Q: How does a small helical protein grip a surface that mixes aromatic rings, exposed backbone and flexible charged side chains? That is the problem posed by this site on a PadR family transcriptional regulator from a Verrucomicrobiota bacterium.

The target sequence, possibly one domain, is: MSLTSIMPPHTPIHRFGKDLTTGSYDLIVLDVLREGPAYGYEIRRRIFTQSRGTIAWQSGTLYRVLGDLERRGLVRSAWQGRRHGRQRHYYRLTSAGQRAWREQRAQWAQFSRAVNALLGL

The 69-residue starting binder is: PNKEVKLTKKDIDELLNELEKNTKDFFKEFGIDPKKGILSKEQEKWLKIFINDQGVKVDDFIDEKRAEQ

Co-folded model of the target and the binder:
């Protein structure tokens, strides 16, 4: 993967402001990890690419969110694997994390429909 | 066999700028004051994780540049 896939593309893409995205941080990370275990750089990359570049977190934000999720027992992590002689710190959902994902996803779906209806979207 | 990789000045500047920005963001989020050089156990844990991830990014960057040559 290149720096180009981490950095915004040279074609302008509008990004959501921090005030709009903060309330969804837990759900976004849980959703990425529902697809399988991942390490921090990979998670950040998936968020960027799957949002088509509209969600680009500051690096510290991801690690704070992951630490919070781990303290709450929703995510578990460990140093694993060797690739190019390097271990990586992998995160995965716990059973509680899987339940939290389902609950938060359902709440977001209901909330977003309500807000869109109010806004005429 | 040319196992060497060539990096332009622009390539190097972009990499270093991103690493610097990421590090500043990380230090701010985790309350690390680089002038003091004192880390709690929690800060040490997350710093090691963060630095490892930056290394993976650098590895991928270099691998891509090598493949282009």
């Amino acid at each position: 993967m290149s720096l180009t896939s981490i950095m915004p593309p040279h074609t302008p893409i509008h990004r959501f402001g921090k005030d709009l995205t903060t309330g969804s941080y837990d759900l976004i990370v849980l959703d990425v990890l529902r697809e399988g275990p991942a390490y921090g750089y990979e998670i950040r990359r998936r968020i960027f690419t799957q949002s088509r570049g509209t969600i680009a977190w500051q690096s510290g934000t991801l690690y704070r969110v992951l630490g919070d999720l781990e303290r709450r027992g929703l995510v578990r992590s460990a140093w694993q694997g060797r690739r190019h002689g390097r271990q990586r710190h992998y995160y995965r959902l716990t059973s509680a994390g899987q339940r939290a994902w389902r609950e938060q996803r359902a709440q977001w779906a209901q909330f977003s429909r309500a807000v869109n209806a109010l806004l005429g979207l | 066999p040319n196992k060497e990789v060539k990096l332009t000045k622009k390539d190097i500047d972009e990499l270093l700028n991103e690493l610097e920005k990421n590090t500043k963001d990380f230090f701010k989020e985790f309350g690390i004051d680089p002038k003091k050089g004192i880390l709690s156990k929690e800060q040490e844990k997350w710093l090691k994780i963060f630095i490892n991830d930056q290394g993976v990014k650098v590895d991928d960057f270099i691998d891509e540049k090598r493949a282009e040559q």

A: The binder must cover the rings without stranding polar groups away from water, and it brings two helices to the task. Every structure and binding outcome here is computed, not measured.

Q: Would one anticipate a drop in predicted binding with Lys45→Tyr and Phe50→Lys in the binder's second helix?

A: Yes, binding is predicted to be far weaker, with no reliable pose. Lys45 forms a salt bridge with target Glu70, and Phe50 rests against target Tyr63. Putting a charge into that aromatic contact may be costly, though the substitutions are not separated.

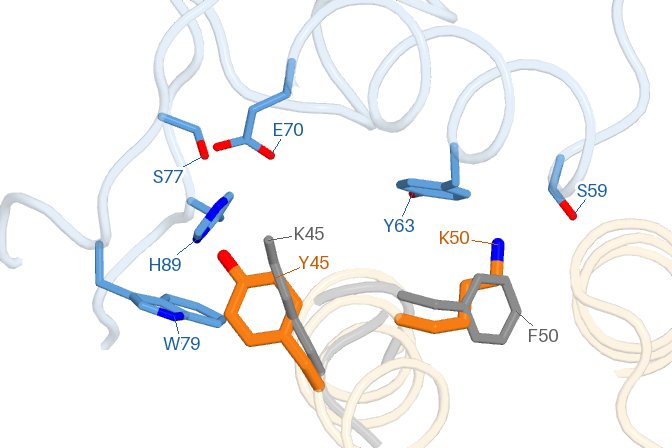
Lys45→Tyr and Phe50→Lys, overlaid on the earlier pose near target Tyr63 and Glu70, with old side chains gray, new ones orange and target residues blue. Here and below, any dashes link polar atoms that lie close in one sampled model; only those that persist from model to model count as bonds in the text.

Q: If we make Glu14→Arg and Asp53→Trp, do we lose predicted affinity?

A: Yes, it falls sharply, and placement becomes uncertain. Glu14 has no steady target partner, but Asp53 hydrogen-bonds to the target's Tyr41 backbone and to Tyr63. Tryptophan probably cannot fit this polar niche.

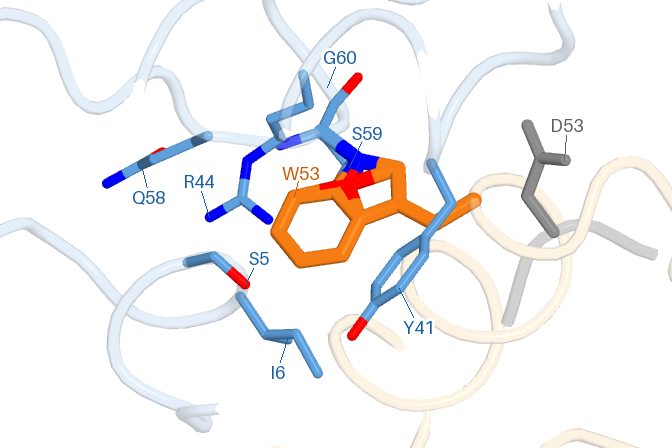
Asp53→Trp with target Tyr41, Arg44 and Gln58.

Q: Tell me whether Asp59→Met with Glu64→Met leaves predicted binding better or worse.

A: Neither; it looks about equal. Met59 trades a salt bridge with target Arg86 for packing against it, while Met64 gains contact with target Ile6. These effects may cancel, and the starting design stays.

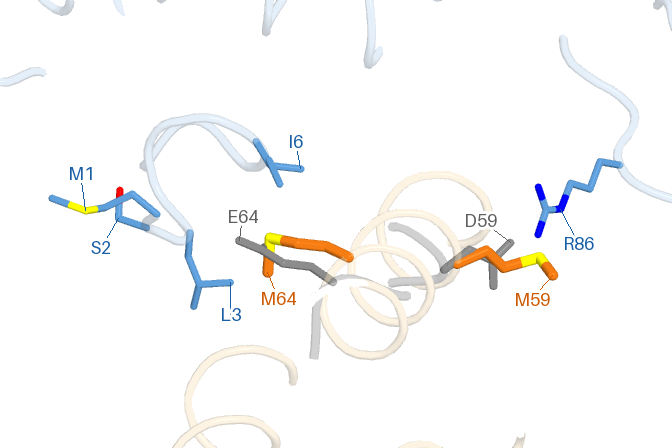
Asp59→Met and Glu64→Met with target Ile6 and Arg86.

Q: Could you say whether Glu18→Trp, Trp46→Glu and Asn52→Lys are favorable together?

A: No, they are predicted to be very unfavorable, leaving no dependable pose. Glu18 has no steady contact, but Trp46 covers target Tyr63, Leu66, Gly67 and Tyr91, a largely nonpolar patch that plausibly disfavors glutamate. Asn52's hydrogen bond to the target's Gln87 backbone is also at risk.

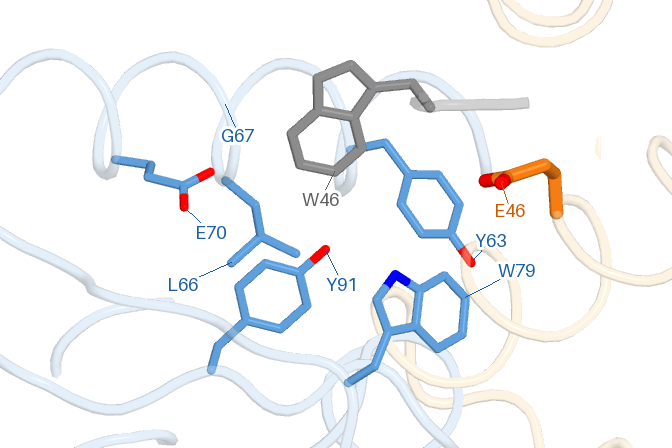
Trp46→Glu, overlaid on the earlier pose near target Tyr63, Leu66 and Tyr91.

Q: Should I expect Glu42→Leu and Lys48→Val to leave binding intact, or change it?

A: Expect a large change for the worse, without a settled pose. Leucine cannot keep Glu42's salt bridge to target Arg71, and Lys48 only grazes target Trp79. These modest contacts hardly explain so large a loss.

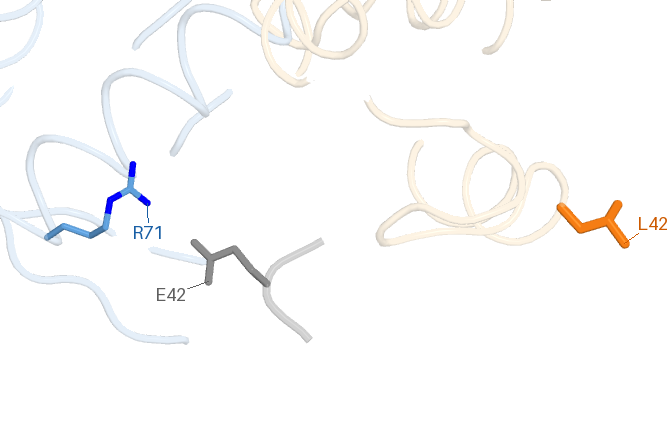
Glu42→Leu, overlaid on the earlier pose near target Arg71.

Q: Would one anticipate a drop in predicted binding with Asp25→Ser and Val56→Phe?

A: No, binding is predicted to improve, making this the best design so far. In the first helix, Asp25 lies against target Gln58, whereas serine hydrogen-bonds to the backbone of target Ser59 and Gly60. In the second, Phe56 keeps valine's contacts with target Tyr39, Tyr41 and Arg88 and adds Arg86; a flat ring can pack against both tyrosine and arginine. Binder Asp60 also engages target Tyr41 and Arg45. Both substitutions carry forward, with neither credited alone.

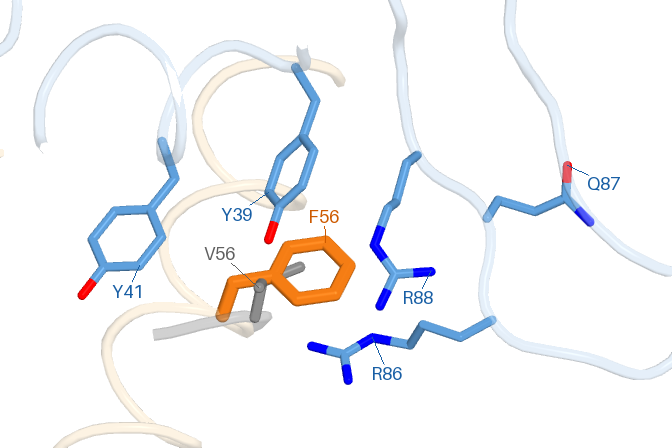
Val56→Phe with target Tyr39, Tyr41, Arg86 and Arg88.

Q: If we add Phe30→Trp and Gln54→Ser, do we lose predicted affinity?

A: Yes, it falls. Trp30 meets the same target residues as phenylalanine, Tyr63 and Arg64, while Ser54 gives up a faint touch on Tyr63. Binder Asp53 loses contact with target Gly40, so the larger ring may disturb the fit.

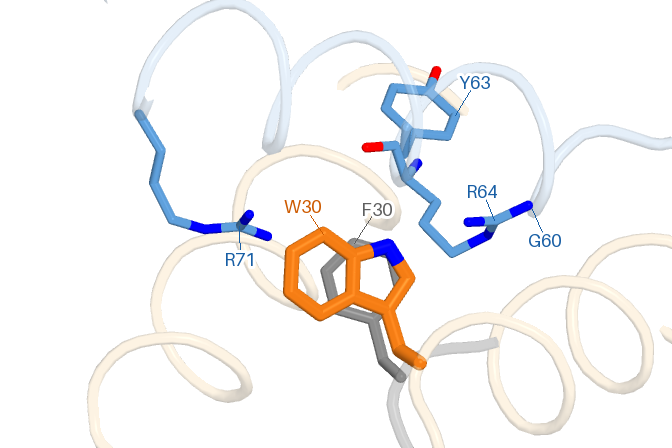
Phe30→Trp with target Tyr63 and Arg64.

Q: Tell me whether Ser25→Leu with Phe56→Glu leaves predicted binding better or worse.

A: Much worse. Leu25 touches target Gln58 but lacks serine's hydrogen bonds to the backbone. Glu56 forms salt bridges with target Arg86 and Arg88, yet these apparently cannot make up for losing the hydroxyl and the ring.

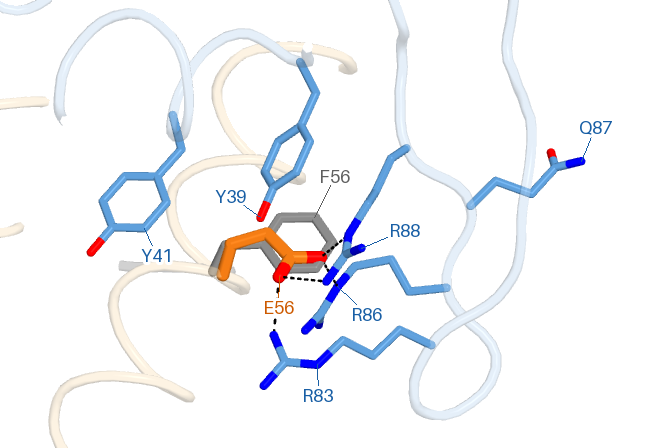
Phe56→Glu with target Tyr39, Tyr41, Arg86 and Arg88.

Q: Could you say whether Asn22→Met, Ile49→Leu and Phe56→Asp are favorable together?

A: No, the prediction is strongly unfavorable, with no trustworthy pose. Asn22 contacts target Ser59, and Ile49 nestles among target Tyr63, Trp79 and His89. Aspartate at 56 again puts a charge beside the target's tyrosines, though any of the three could be responsible.

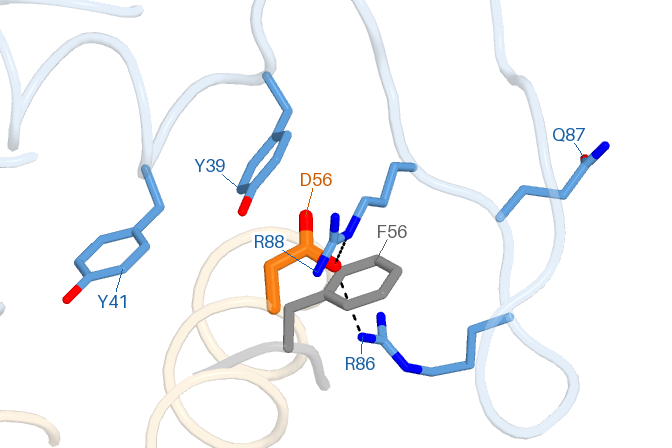
Phe56→Asp with target Tyr39, Tyr41 and Arg88.

Q: Should I expect Ile49→Leu with Gly55→Phe to leave binding intact?

A: Expect it to become far worse, with the placement unresolved. Gly55's backbone hydrogen-bonds to target Arg86, and a bulky side chain may crowd that approach. Leu49 recurs from the previous trial, suggesting that isoleucine's branching matters, although it is never changed alone.

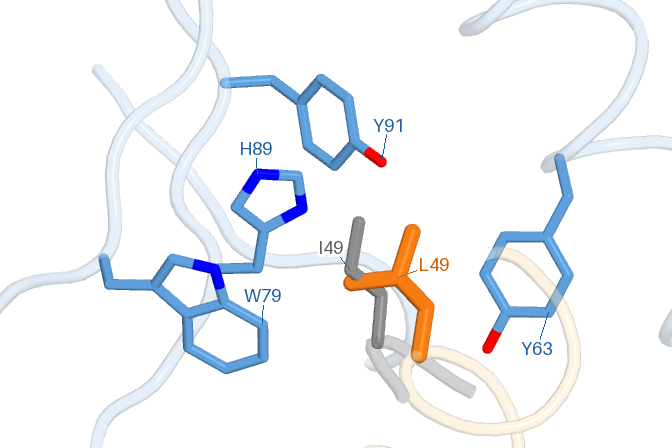
Ile49→Leu with target Tyr63, Trp79 and His89.

Q: Would one anticipate a drop in predicted binding with Phe30→Val, Asp53→Gly and Asp59→Glu?

A: Yes, binding is predicted to be much weaker, and no clear pose emerges. Valine has less reach toward target Tyr63 and Arg64, while glycine removes Asp53's carboxylate and tends to loosen helices. Glu59 keeps the charge that pairs with target Arg86, making it the least likely cause.

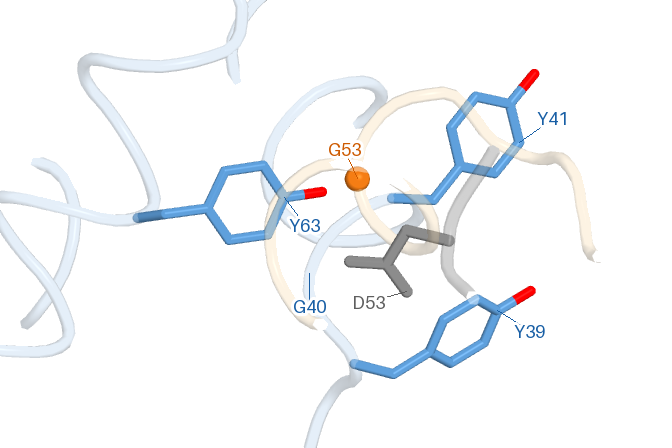
Asp53→Gly, overlaid on the earlier pose near target Gly40, Tyr41 and Tyr63.

Q: If we make Ser25→Tyr and Asn52→Ser, do we lose predicted affinity?

A: Yes, it drops. Ser52 preserves asparagine's contacts with target Trp79 and the Gln87 backbone. Tyr25, however, swaps backbone hydrogen bonds for packing on target His10 and Gln58, and binder Asn22 loses target Ser59. Bulk at 25 may push the first helix away.

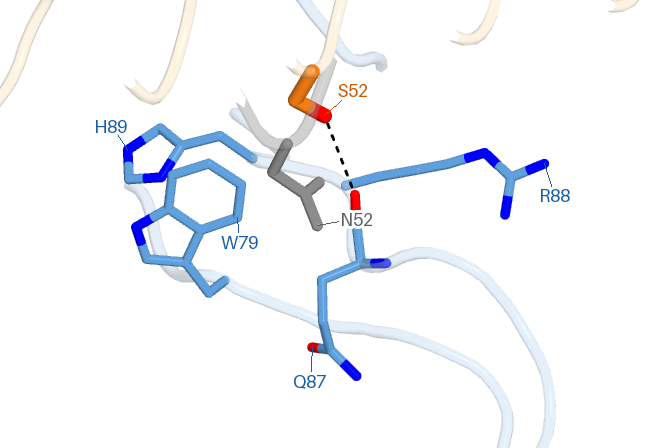
Asn52→Ser with target Trp79 and Gln87.

Q: Tell me whether Glu29→Ser, Phe56→Ile and Asp59→Met leave predicted binding better or worse.

A: Worse. Ser29 loses the salt bridge to target Arg64 and the hydrogen bond to Thr61. Ile56 no longer reaches target Arg86, which Met59 only brushes, and binder Asp60 lets go of target Tyr41. The cost is probably shared.

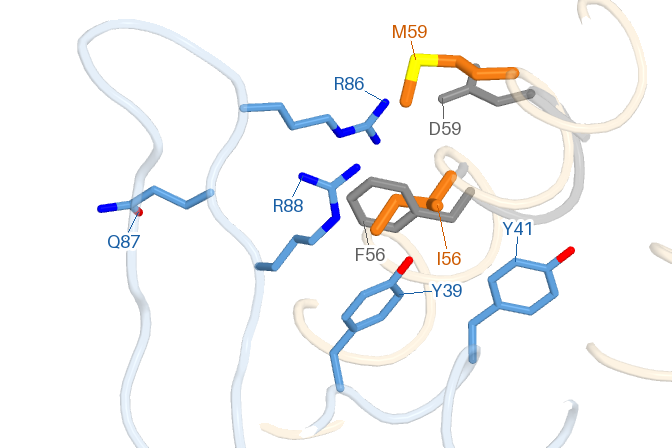
Phe56→Ile and Asp59→Met with target Tyr41 and Arg86.

Q: Could you say whether Phe30→Met, Lys45→Gly and Lys48→Pro are favorable together?

A: No, they are predicted to be highly unfavorable, with no credible pose. They remove a ring from target Tyr63 and Arg64 and a charge from beside target Glu70. Glycine and proline may also destabilize the binder's second helix.

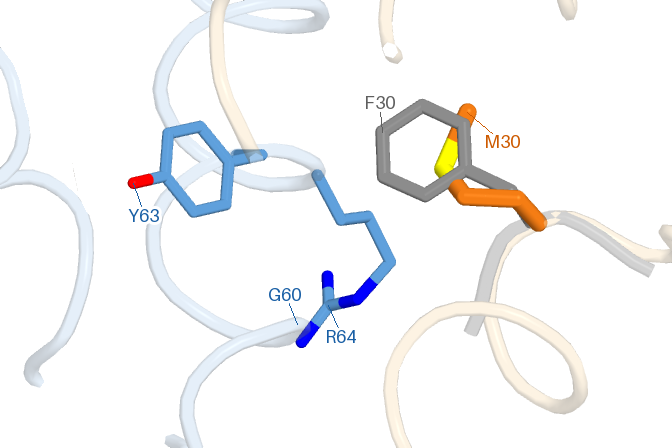
Phe30→Met, overlaid on the earlier pose near target Tyr63 and Arg64.

Q: Should I expect Glu44→Ala, Trp46→Met and Lys57→Met to leave binding intact, or change it?

A: Expect a change for the better; all three carry forward into the best design so far. Position 44 has no steady contact either way, though alanine favors helices. Met46 keeps only Tyr63 of tryptophan's target partners. Met57 packs on target Tyr41 as lysine does, but without a positive charge near target Arg44. Binder Lys48 now settles against target Trp79, and Asp53 adds a hydrogen bond to the target's Gly40 backbone. Closer seating or less repulsion could explain the gain.

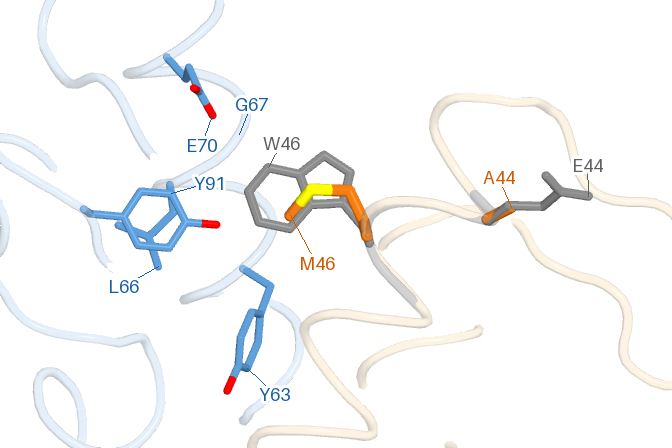
Trp46→Met and Glu44→Ala with target Tyr63, Leu66 and Tyr91.

Q: Would one anticipate a drop in predicted binding with Glu14→Ile, Leu15→Phe and Lys45→Ala?

A: Yes, binding is predicted to be far weaker. In the first helix, Ile14 skims target His10 and Phe15 newly meets target Met7, while Ala45 loses a by now marginal contact with target Glu70. These small shifts leave the size of the loss unexplained.

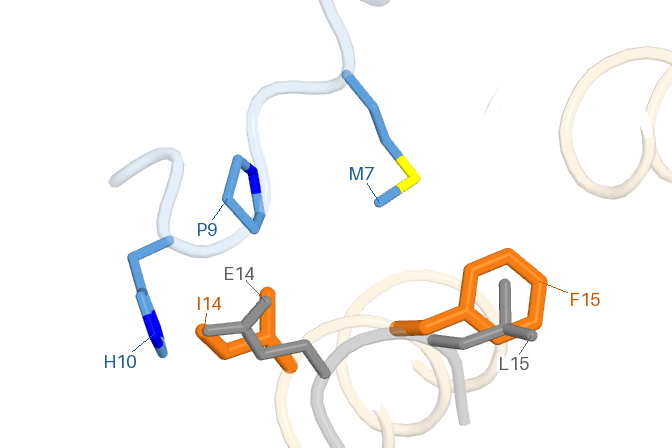
Glu14→Ile and Leu15→Phe near target Met7 and His10, with the old binder overlaid on the new pose.

Q: If we make Glu14→Phe and Lys48→Met, do we lose predicted affinity?

A: Yes, it declines. Like glutamate, Phe14 finds no steady partner, and Met48 touches target Trp79 more lightly than lysine, whose charge may suit the ring. Binder Asp60 also loses its salt bridge to target Arg45.

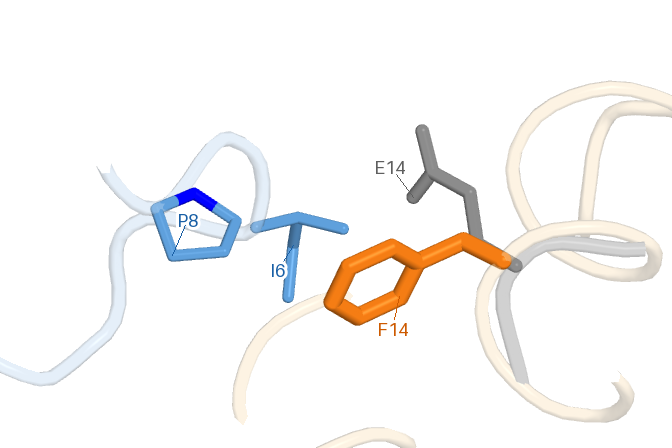
Glu14→Phe near target Ile6 and Pro8, with the old binder overlaid on the new pose.

Q: Which design is best overall?

A: The one carrying Asp25→Ser, Glu44→Ala, Trp46→Met, Val56→Phe and Lys57→Met. It is predicted to bind far better than the start, with a confidently modelled interface.

Its sequence is: PNKEVKLTKKDIDELLNELEKNTKSFFKEFGIDPKKGILSKEQAKMLKIFINDQGFMVDDFIDEKRAEQ

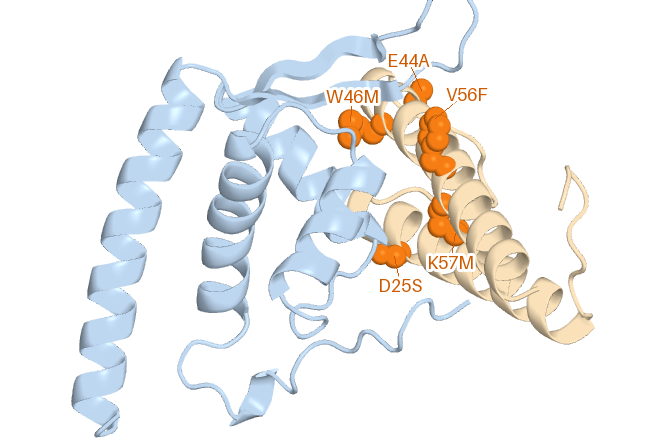
The final complex, with the target pale blue, the binder pale orange and side chains that differ from the start as orange spheres.

Q: What does this target want from a binder?

A: The predictions favor nonpolar side chains around target Tyr63, supplied by binder Phe26, Phe30, Met46, Ile49 and Phe50, with Asp53 providing hydrogen bonds to that tyrosine and the nearby backbone. They favor an aromatic ring at binder position 56 among the target's tyrosines and arginines, uncharged Met57 against target Tyr41, and a small hydroxyl at binder position 25 beside target Gly60. Around this core, binder Glu29, Asp59 and Asp60 pair with target Arg64, Arg86 and Arg45, while binder Lys48 and Asn52 lie against target Trp79.

They disfavor replacing Phe30, Ile49 or Asp53, adding bulk at 25, putting charges at 46, 50 or 56, and introducing glycine or proline into the second helix. Because the substitutions come in groups, each of these preferences remains an inference.